Interviewer: What surface does this minibinder cover?

Designer: A stretch of strands, loops and helix on a LAGLIDADG homing endonuclease domain protein from candidate phyla bacteria, with an acidic patch flanked by tyrosines and lysines. All structures and binding effects here are computed, with none tested experimentally.

Interviewer: The target sequence is MMGNTVGSQRNLTKRQKGILIGTLFGDGCLEKNGKNVRLRIEHGLKQKNYLLWKYNELRNLVAGKPRLVVGAVDNRTGKSYKRWHFSTFSLPKLNAYWYKFYRHKQKKIPKDILELLKLPLSLAVWFMDDGYKRNDCNALRINTDSFNNDEQKIVQKCLMRNFGIKSKLHRKGEYWNIYIPNSEAKKFCKIIKPFIIAELKYKISLTP

The binder, our initial reference, is HRYRLRLSPRDARRVYRRFRKRYGPSVRIELIFDGRGYDVLLIIRDPRDFRDFLRDLRRYHRRHRRRFDLRRLRR

Structure prediction before any mutation:
Amino acid sequence: MMGNTVGSQRNLTKRQKGILIGTLFGDGCLEKNGKNVRLRIEHGLKQKNYLLWKYNELRNLVAGKPRLVVGAVDNRTGKSYKRWHFSTFSLPKLNAYWYKFYRHKQKKIPKDILELLKLPLSLAVWFMDDGYKRNDCNALRINTDSFNNDEQKIVQKCLMRNFGIKSKLHRKGEYWNIYIPNSEAKKFCKIIKPFIIAELKYKISLTP
Amino acid sequence: HRYRLRLSPRDARRVYRRFRKRYGPSVRIELIFDGRGYDVLLIIRDPRDFRDFLRDLRRYHRRHRRRFDLRRLRR
């Protein structure tokens, strides 16, 4: 309780808002906790440094240190799914984002995406969360399979309007993801390159 | 209501991540290894709040029923 009260007056910088918006399209989740909202960040065991980068960028907003969360233990093997985690304070400044990104307790593409997803930093964070280069060519994909096809079309419009990036929807199994063709990949990478952390630069290593 | 999906390790991690991104933390989602494969445990307090999710989950089960078992563990 006291930790939530301590964080209630804190503002997000423009850079922190950019990171928040980027991760909300990707791996970040908001939780309504009483009156206010907190951001929850989780990354797999091998992405510790990426989680720490987000933690350090958001440090004045974070209630505690990053933790290794250990899932349910299998009695037969002793194995569990482990992941790194931190949460922000419950902050009034996050309430608007909850109402923009969540409807009926589900994360959805916000109505005002064109006003939200504008910064190259936001696009970079989203790509660091969900993006990858194809092994067999210079095309890129963004794992958008948590959104339905209508939502993905809205995202495609945003990529063109705000960043000038043409994209397609490609099928992966029973789901669709955003595909950035080879012809667009260099332009996309140029936009986000200044913001990609060192440990994730492999994601934008295009071959000549 | 509780639902348990038995999946391959790769499929289970992908399903866990996809559902967490869309529905977490409102749906409690756990990844469990039971010695034969990975299970994704889904805990939904009120199924009416998640009709689209449950329809998607049943479609996934129907398409992959040789590779996973969907069970409701509680009322």

The first design changes arginine 17 to lysine, leucine 31 to glycine and tyrosine 60 to valine. Arg17 forms salt bridges with the target's Asp27 and Asp130, while Leu31 and Tyr60 rest on its Tyr81 and Tyr175. Is this an improvement?

Designer: No, it's a predicted step backward. Lysine keeps the bridges but drops a hydrogen bond to the target's Asp129 backbone, and the smaller residues largely abandon the tyrosines. Any of these losses could matter.

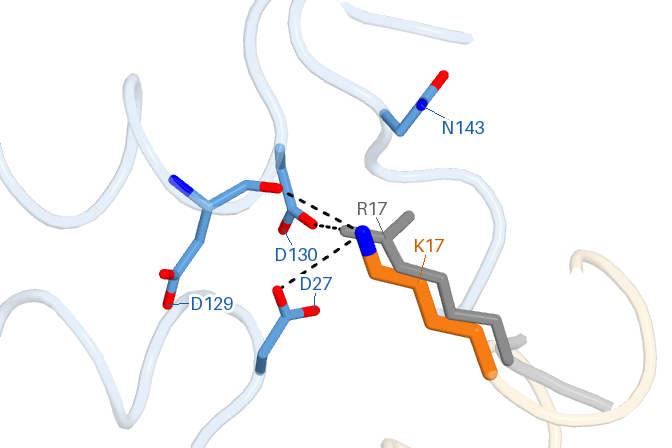
Arginine 17 to lysine near Asp27, Asp129 and Asp130, with the old side chain gray, the new orange and target residues blue. Each close-up shows one of several predicted models, with close polar atoms joined by dashes; a bond that most other predictions lack is treated as absent in the text.

Interviewer: Next come arginine 18 to methionine, proline 25 to tryptophan and phenylalanine 33 to proline. Arg18 lies against the target's Asp145, Ser146 and Tyr175, Pro25 meets Glu31, and Phe33 grazes Asp74 and Thr77. True or false: modeled binding weakens?

Designer: False; predicted binding is tighter, and this becomes the reference. Trp25 spreads across the target's Cys29, Arg40, Glu42 and His85, Met18 retains Asp145, and Pro33 meets Ala72 and Asp74. The broad ring plausibly helps, though no mutation is isolated.

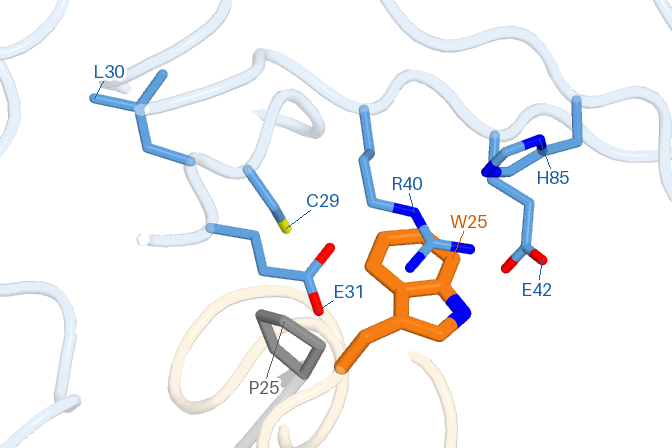
Proline 25 to tryptophan beside the target's Cys29, Arg40, Glu42 and His85.

Interviewer: Lys21, in the first helix, contacts the target's Gly26 and Ser146 and pairs with Asp27 and Asp130; Leu31 sits on Tyr81. After lysine 21 to asparagine and leucine 31 to methionine, how well is it expected to bind?

Designer: Probably far less well. Met31 still reaches Tyr81, but Asn21 only hydrogen-bonds to the target's Lys107. A short, neutral side chain likely serves the acidic patch poorly.

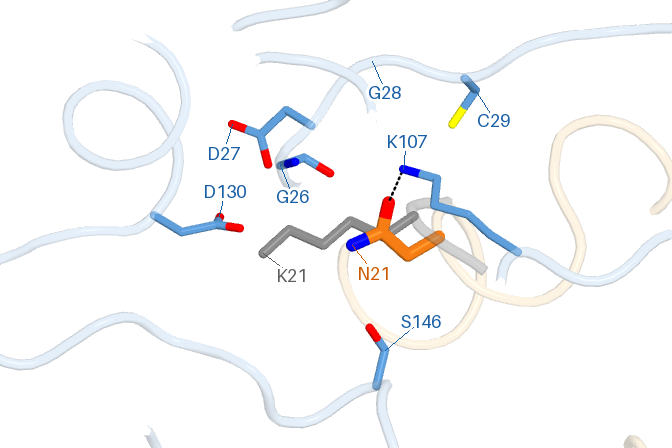
Lysine 21 to asparagine near the target's Gly26, Asp27, Lys107 and Asp130.

Interviewer: Take arginine 13 to tyrosine and aspartate 34 to glutamate. Arg13 leans on the target's Tyr81, and Asp34 has no lasting partner. Is computed affinity gained or lost?

Designer: Gained, in the prediction, so both mutations enter the reference. Tyr13 stays on Tyr81, Glu34 remains unengaged, and the binder's Arg14 adds contacts with the target's Asp145 and Lys172. Aromatic packing may help, but the credit can't be divided.

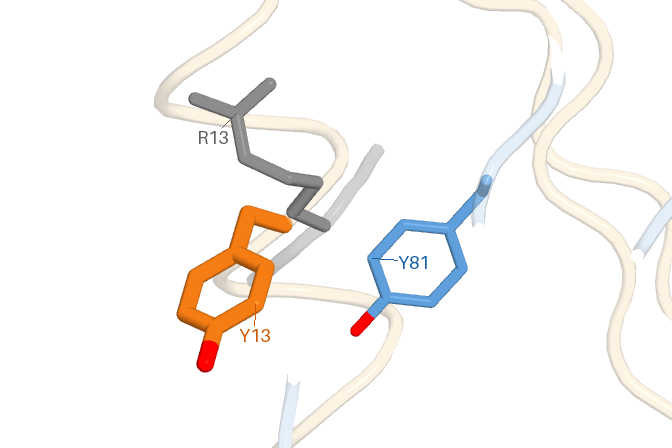
Arginine 13 to tyrosine beside the target's Tyr81.

Interviewer: Is it predicted to bind better or worse after aspartate 39 to valine, phenylalanine 50 to asparagine and tyrosine 60 to leucine? Asp39 is unengaged, Phe50 covers the target's Lys105 and Gln106, and Tyr60 hydrogen-bonds to Tyr175.

Designer: Neither; predicted binding is similar, and the reference stays. Val39 makes no steady contact, while Asn50 and Leu60 merely brush the target. Those rings appear dispensable in this combination.

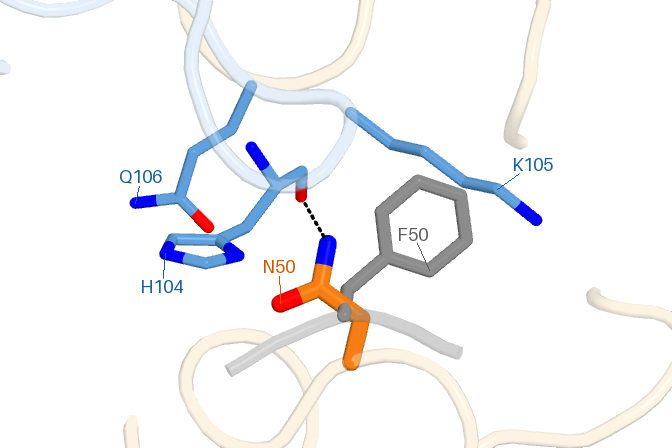
Phenylalanine 50 to asparagine near the target's His104, Lys105 and Gln106.

Interviewer: Now tyrosine 13 to glutamate, aspartate 39 to valine and aspartate 52 to proline. Tyr13 touches the target's Tyr81 and Asp39 is free. Asp52, in the second helix, hydrogen-bonds to the target's Gln106 and pairs with Lys108. Is it predicted to attach better?

Designer: No, it's expected to attach less well. Glu13 keeps Tyr81 and Val39 stays free, but Pro52 hardly reaches Gln106. Proline has neither a charge nor a backbone NH, which may explain the loss.

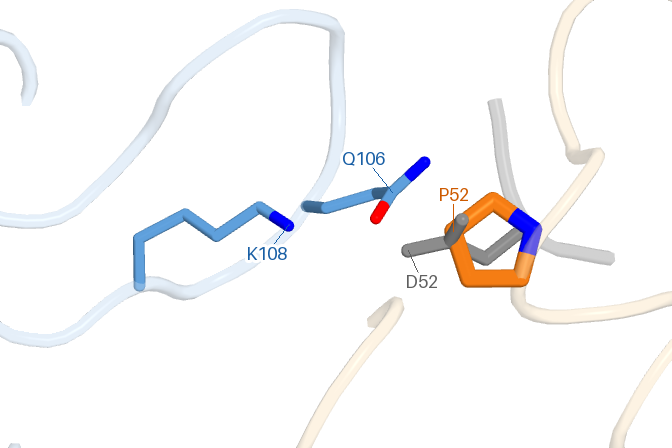
Aspartate 52 to proline beside the target's Gln106 and Lys108.

Interviewer: Do isoleucine 32 to valine, aspartate 39 to valine and histidine 64 to asparagine improve on the reference? Ile32 skims the target's Ala72; the others have no stable partner.

Designer: No, predicted binding falls. The valines change little locally, and Asn64 picks up the target's Glu174. The binder's Arg14 and Lys21 lose some packing, but the local contacts don't explain why.

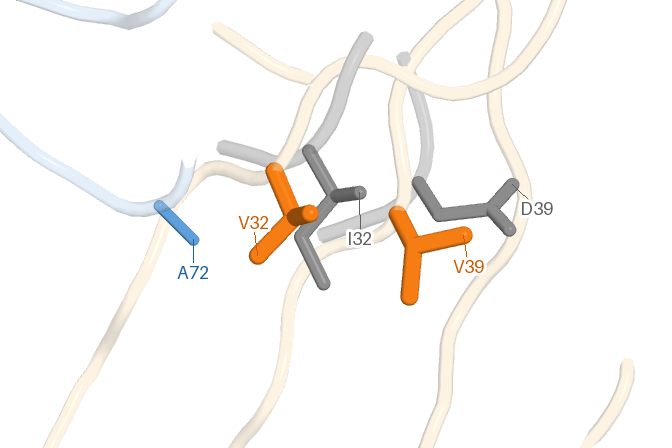
Isoleucine 32 to valine and aspartate 39 to valine, with the target's Ala72.

Interviewer: Consider isoleucine 32 to valine with aspartate 52 to proline, at the contacts with the target's Ala72, Gln106 and Lys108. True or false: predicted binding is less tight?

Designer: True, as modeled. Neither new residue holds a contact, and the binder's Phe50 leaves the target's Lys105 and Gln106. Proline may disturb that region, though valine could contribute.

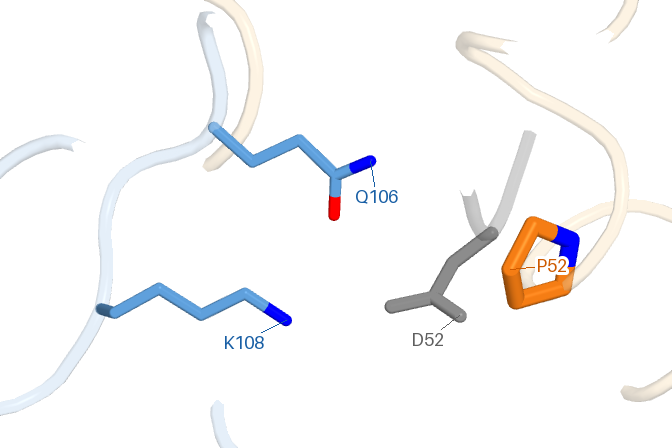
Aspartate 52 to proline, with the target's Gln106 and Lys108.

Interviewer: Arg14 pairs with the target's Asp145 and hydrogen-bonds to the Lys172 backbone; Tyr23 meets Gln106, and Leu31 meets Tyr81. How is it expected to bind after arginine 14 to asparagine, tyrosine 23 to serine and leucine 31 to isoleucine?

Designer: Probably much less well. The placement is too uncertain to read contacts from. Losing arginine's charge and reach is one possible cause.

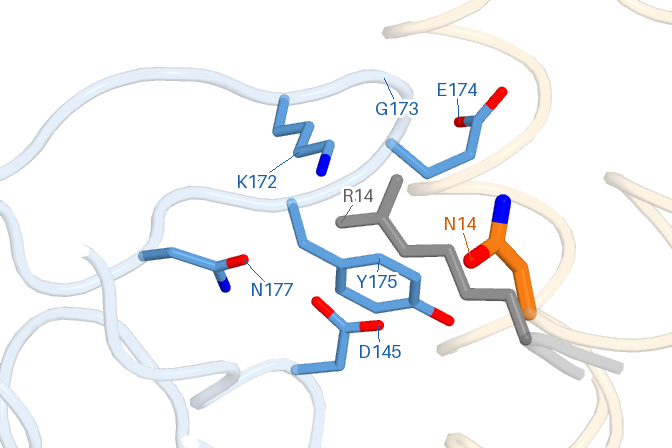
Arginine 14 to asparagine, overlaid on the reference pose near the target's Asp145 and Lys172.

Interviewer: What about arginine 14 to tyrosine and methionine 18 to leucine? Both old residues contact the target's Asp145, with Met18 also on Ser146 and Tyr175. A gain or a loss?

Designer: A predicted loss of affinity. Tyr14 hydrogen-bonds to Asp145 but offers no salt bridge, and Leu18 lets go of Tyr175. Neutral contact may not replace the charge pair.

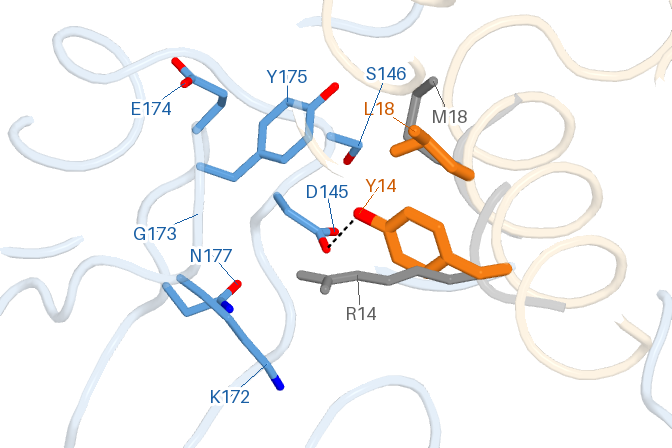
Arginine 14 to tyrosine and methionine 18 to leucine near the target's Asp145, Ser146 and Tyr175.

Interviewer: Better or worse after lysine 21 to arginine and glutamate 30 to leucine? Lys21 fits against the target's Gly26, Asp27 and Ser146 and pairs with Asp130; Glu30 grazes Arg83.

Designer: Much worse, the prediction says. Leu30 is unengaged. Arg21 bridges to Asp27, Asp130 and Asp145, but loses packing on Asp27 and Ser146, while the binder's Arg14 loses contacts. Lysine's slimmer shape may matter alongside its charge.

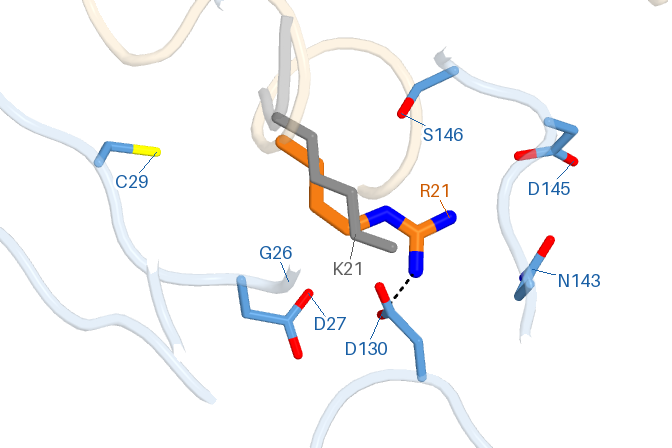
Lysine 21 to arginine among the target's Asp27, Asp130 and Asp145.

Interviewer: Then arginine 14 to asparagine, methionine 18 to glutamine and arginine 59 to glutamine. Arg14 holds the target's Asp145 and Lys172, and the others both touch Tyr175. Is it expected to attach better?

Designer: No, modeled attachment is weaker. Asn14 only brushes Tyr175, Gln18 skims Asp145 and Ser146, and Gln59 disengages. These amides seem unable to replace the lost packing and charge.

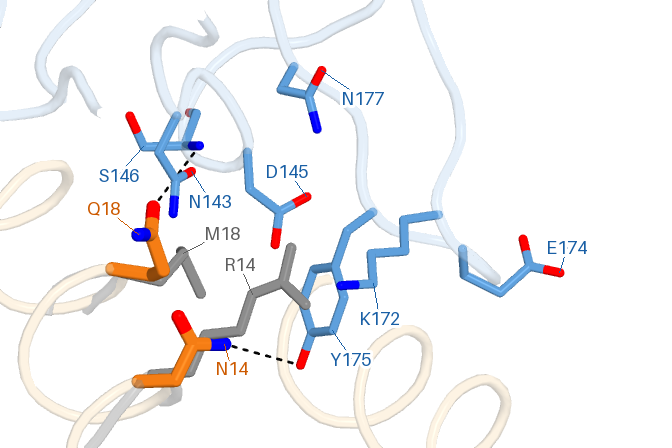
Arginine 14 to asparagine and methionine 18 to glutamine near the target's Asp145, Ser146 and Tyr175.

Interviewer: Is leucine 31 to arginine with aspartate 52 to methionine an improvement? Leu31 rests on the target's Tyr81, and Asp52 grips Gln106 and Lys108.

Designer: No, it's a large predicted setback. Arg31 still meets Tyr81 and Met52 meets Gln106, but position 52's polar bonds vanish, as does the binder's Arg14 bridge to Asp145. Packing alone apparently falls short.

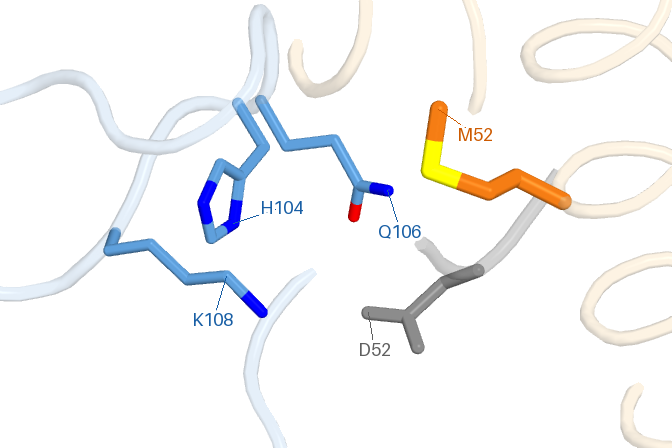
Aspartate 52 to methionine near the target's His104, Gln106 and Lys108.

Interviewer: Arg14 and Arg20 pair with the target's Asp145 and Glu42, respectively. True or false: arginine 14 to histidine with arginine 20 to serine weakens computed binding?

Designer: True, and the predicted drop is large. No reliable arrangement emerges, perhaps because shorter, largely uncharged residues can't sustain those bridges.

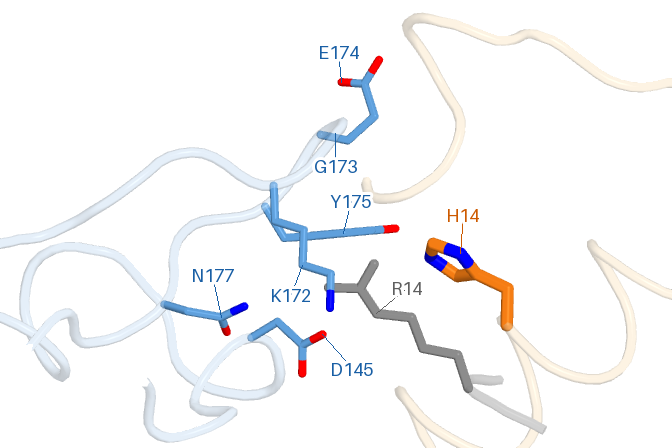
Arginine 14 to histidine near the target's Asp145 and Lys172.

Interviewer: Tyr16 hydrogen-bonds to the target's Glu42 and Arg83 and rests on Tyr81; Arg20 pairs with Glu42, and Arg63 with Glu174. How is it predicted to bind after tyrosine 16 to serine, arginine 20 to methionine and arginine 63 to glutamine?

Designer: Probably far less well, with no trustworthy pose. Removing both binder residues that bond to Glu42 is a plausible cause.

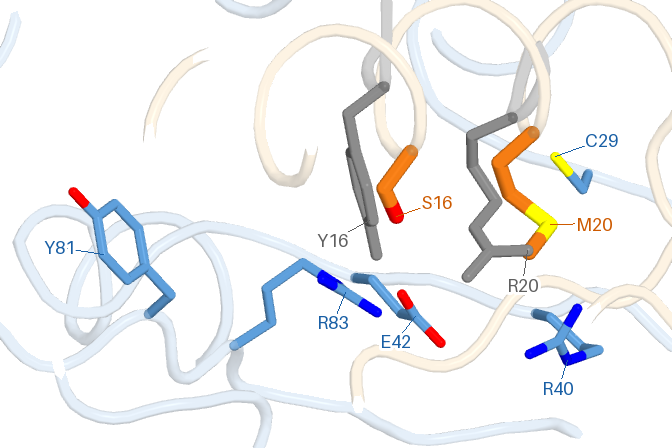
Tyrosine 16 to serine and arginine 20 to methionine near the target's Glu42, Tyr81 and Arg83.

Interviewer: Which design comes out best?

Designer: The fourth, carrying Tyr13, Met18, Trp25, Pro33 and Glu34. It has a confidently modeled interface and is predicted to bind far better than the start.

Its sequence is HRYRLRLSPRDAYRVYRMFRKRYGWSVRIELIPEGRGYDVLLIIRDPRDFRDFLRDLRRYHRRHRRRFDLRRLRR

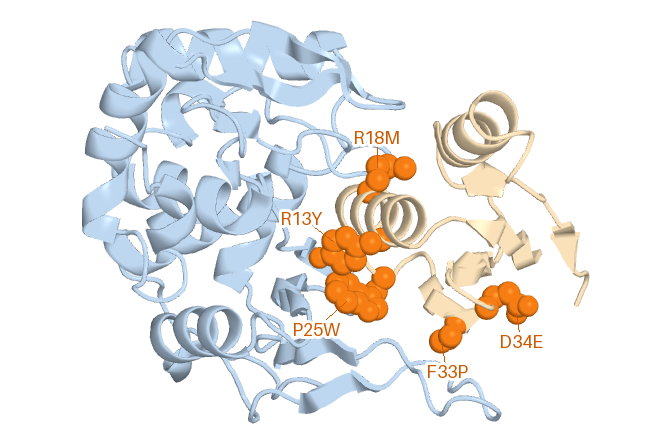
The final complex, with the target pale blue, the binder pale orange and changed side chains as orange spheres.

Interviewer: What does this target want from a binder?

Designer: The predictions favor a first helix with long, positive side chains facing the target's acids: Arg14 for Asp145, Arg17 for Asp27 and Asp130, Arg20 for Glu42, and lysine at 21 for Asp130. They also favor the binder's Tyr13, Tyr16 and Leu31 around the target's Tyr81, a broad ring at 25, methionine at 18, and an acid at 52 facing Gln106 and Lys108. The binder's rings at 50 and 60 look more negotiable.

Since mutations come in groups, each preference is an inference. The predictions argue against neutralizing the first helix's salt bridges, putting proline or methionine at 52, and assuming that arginine can stand in for lysine.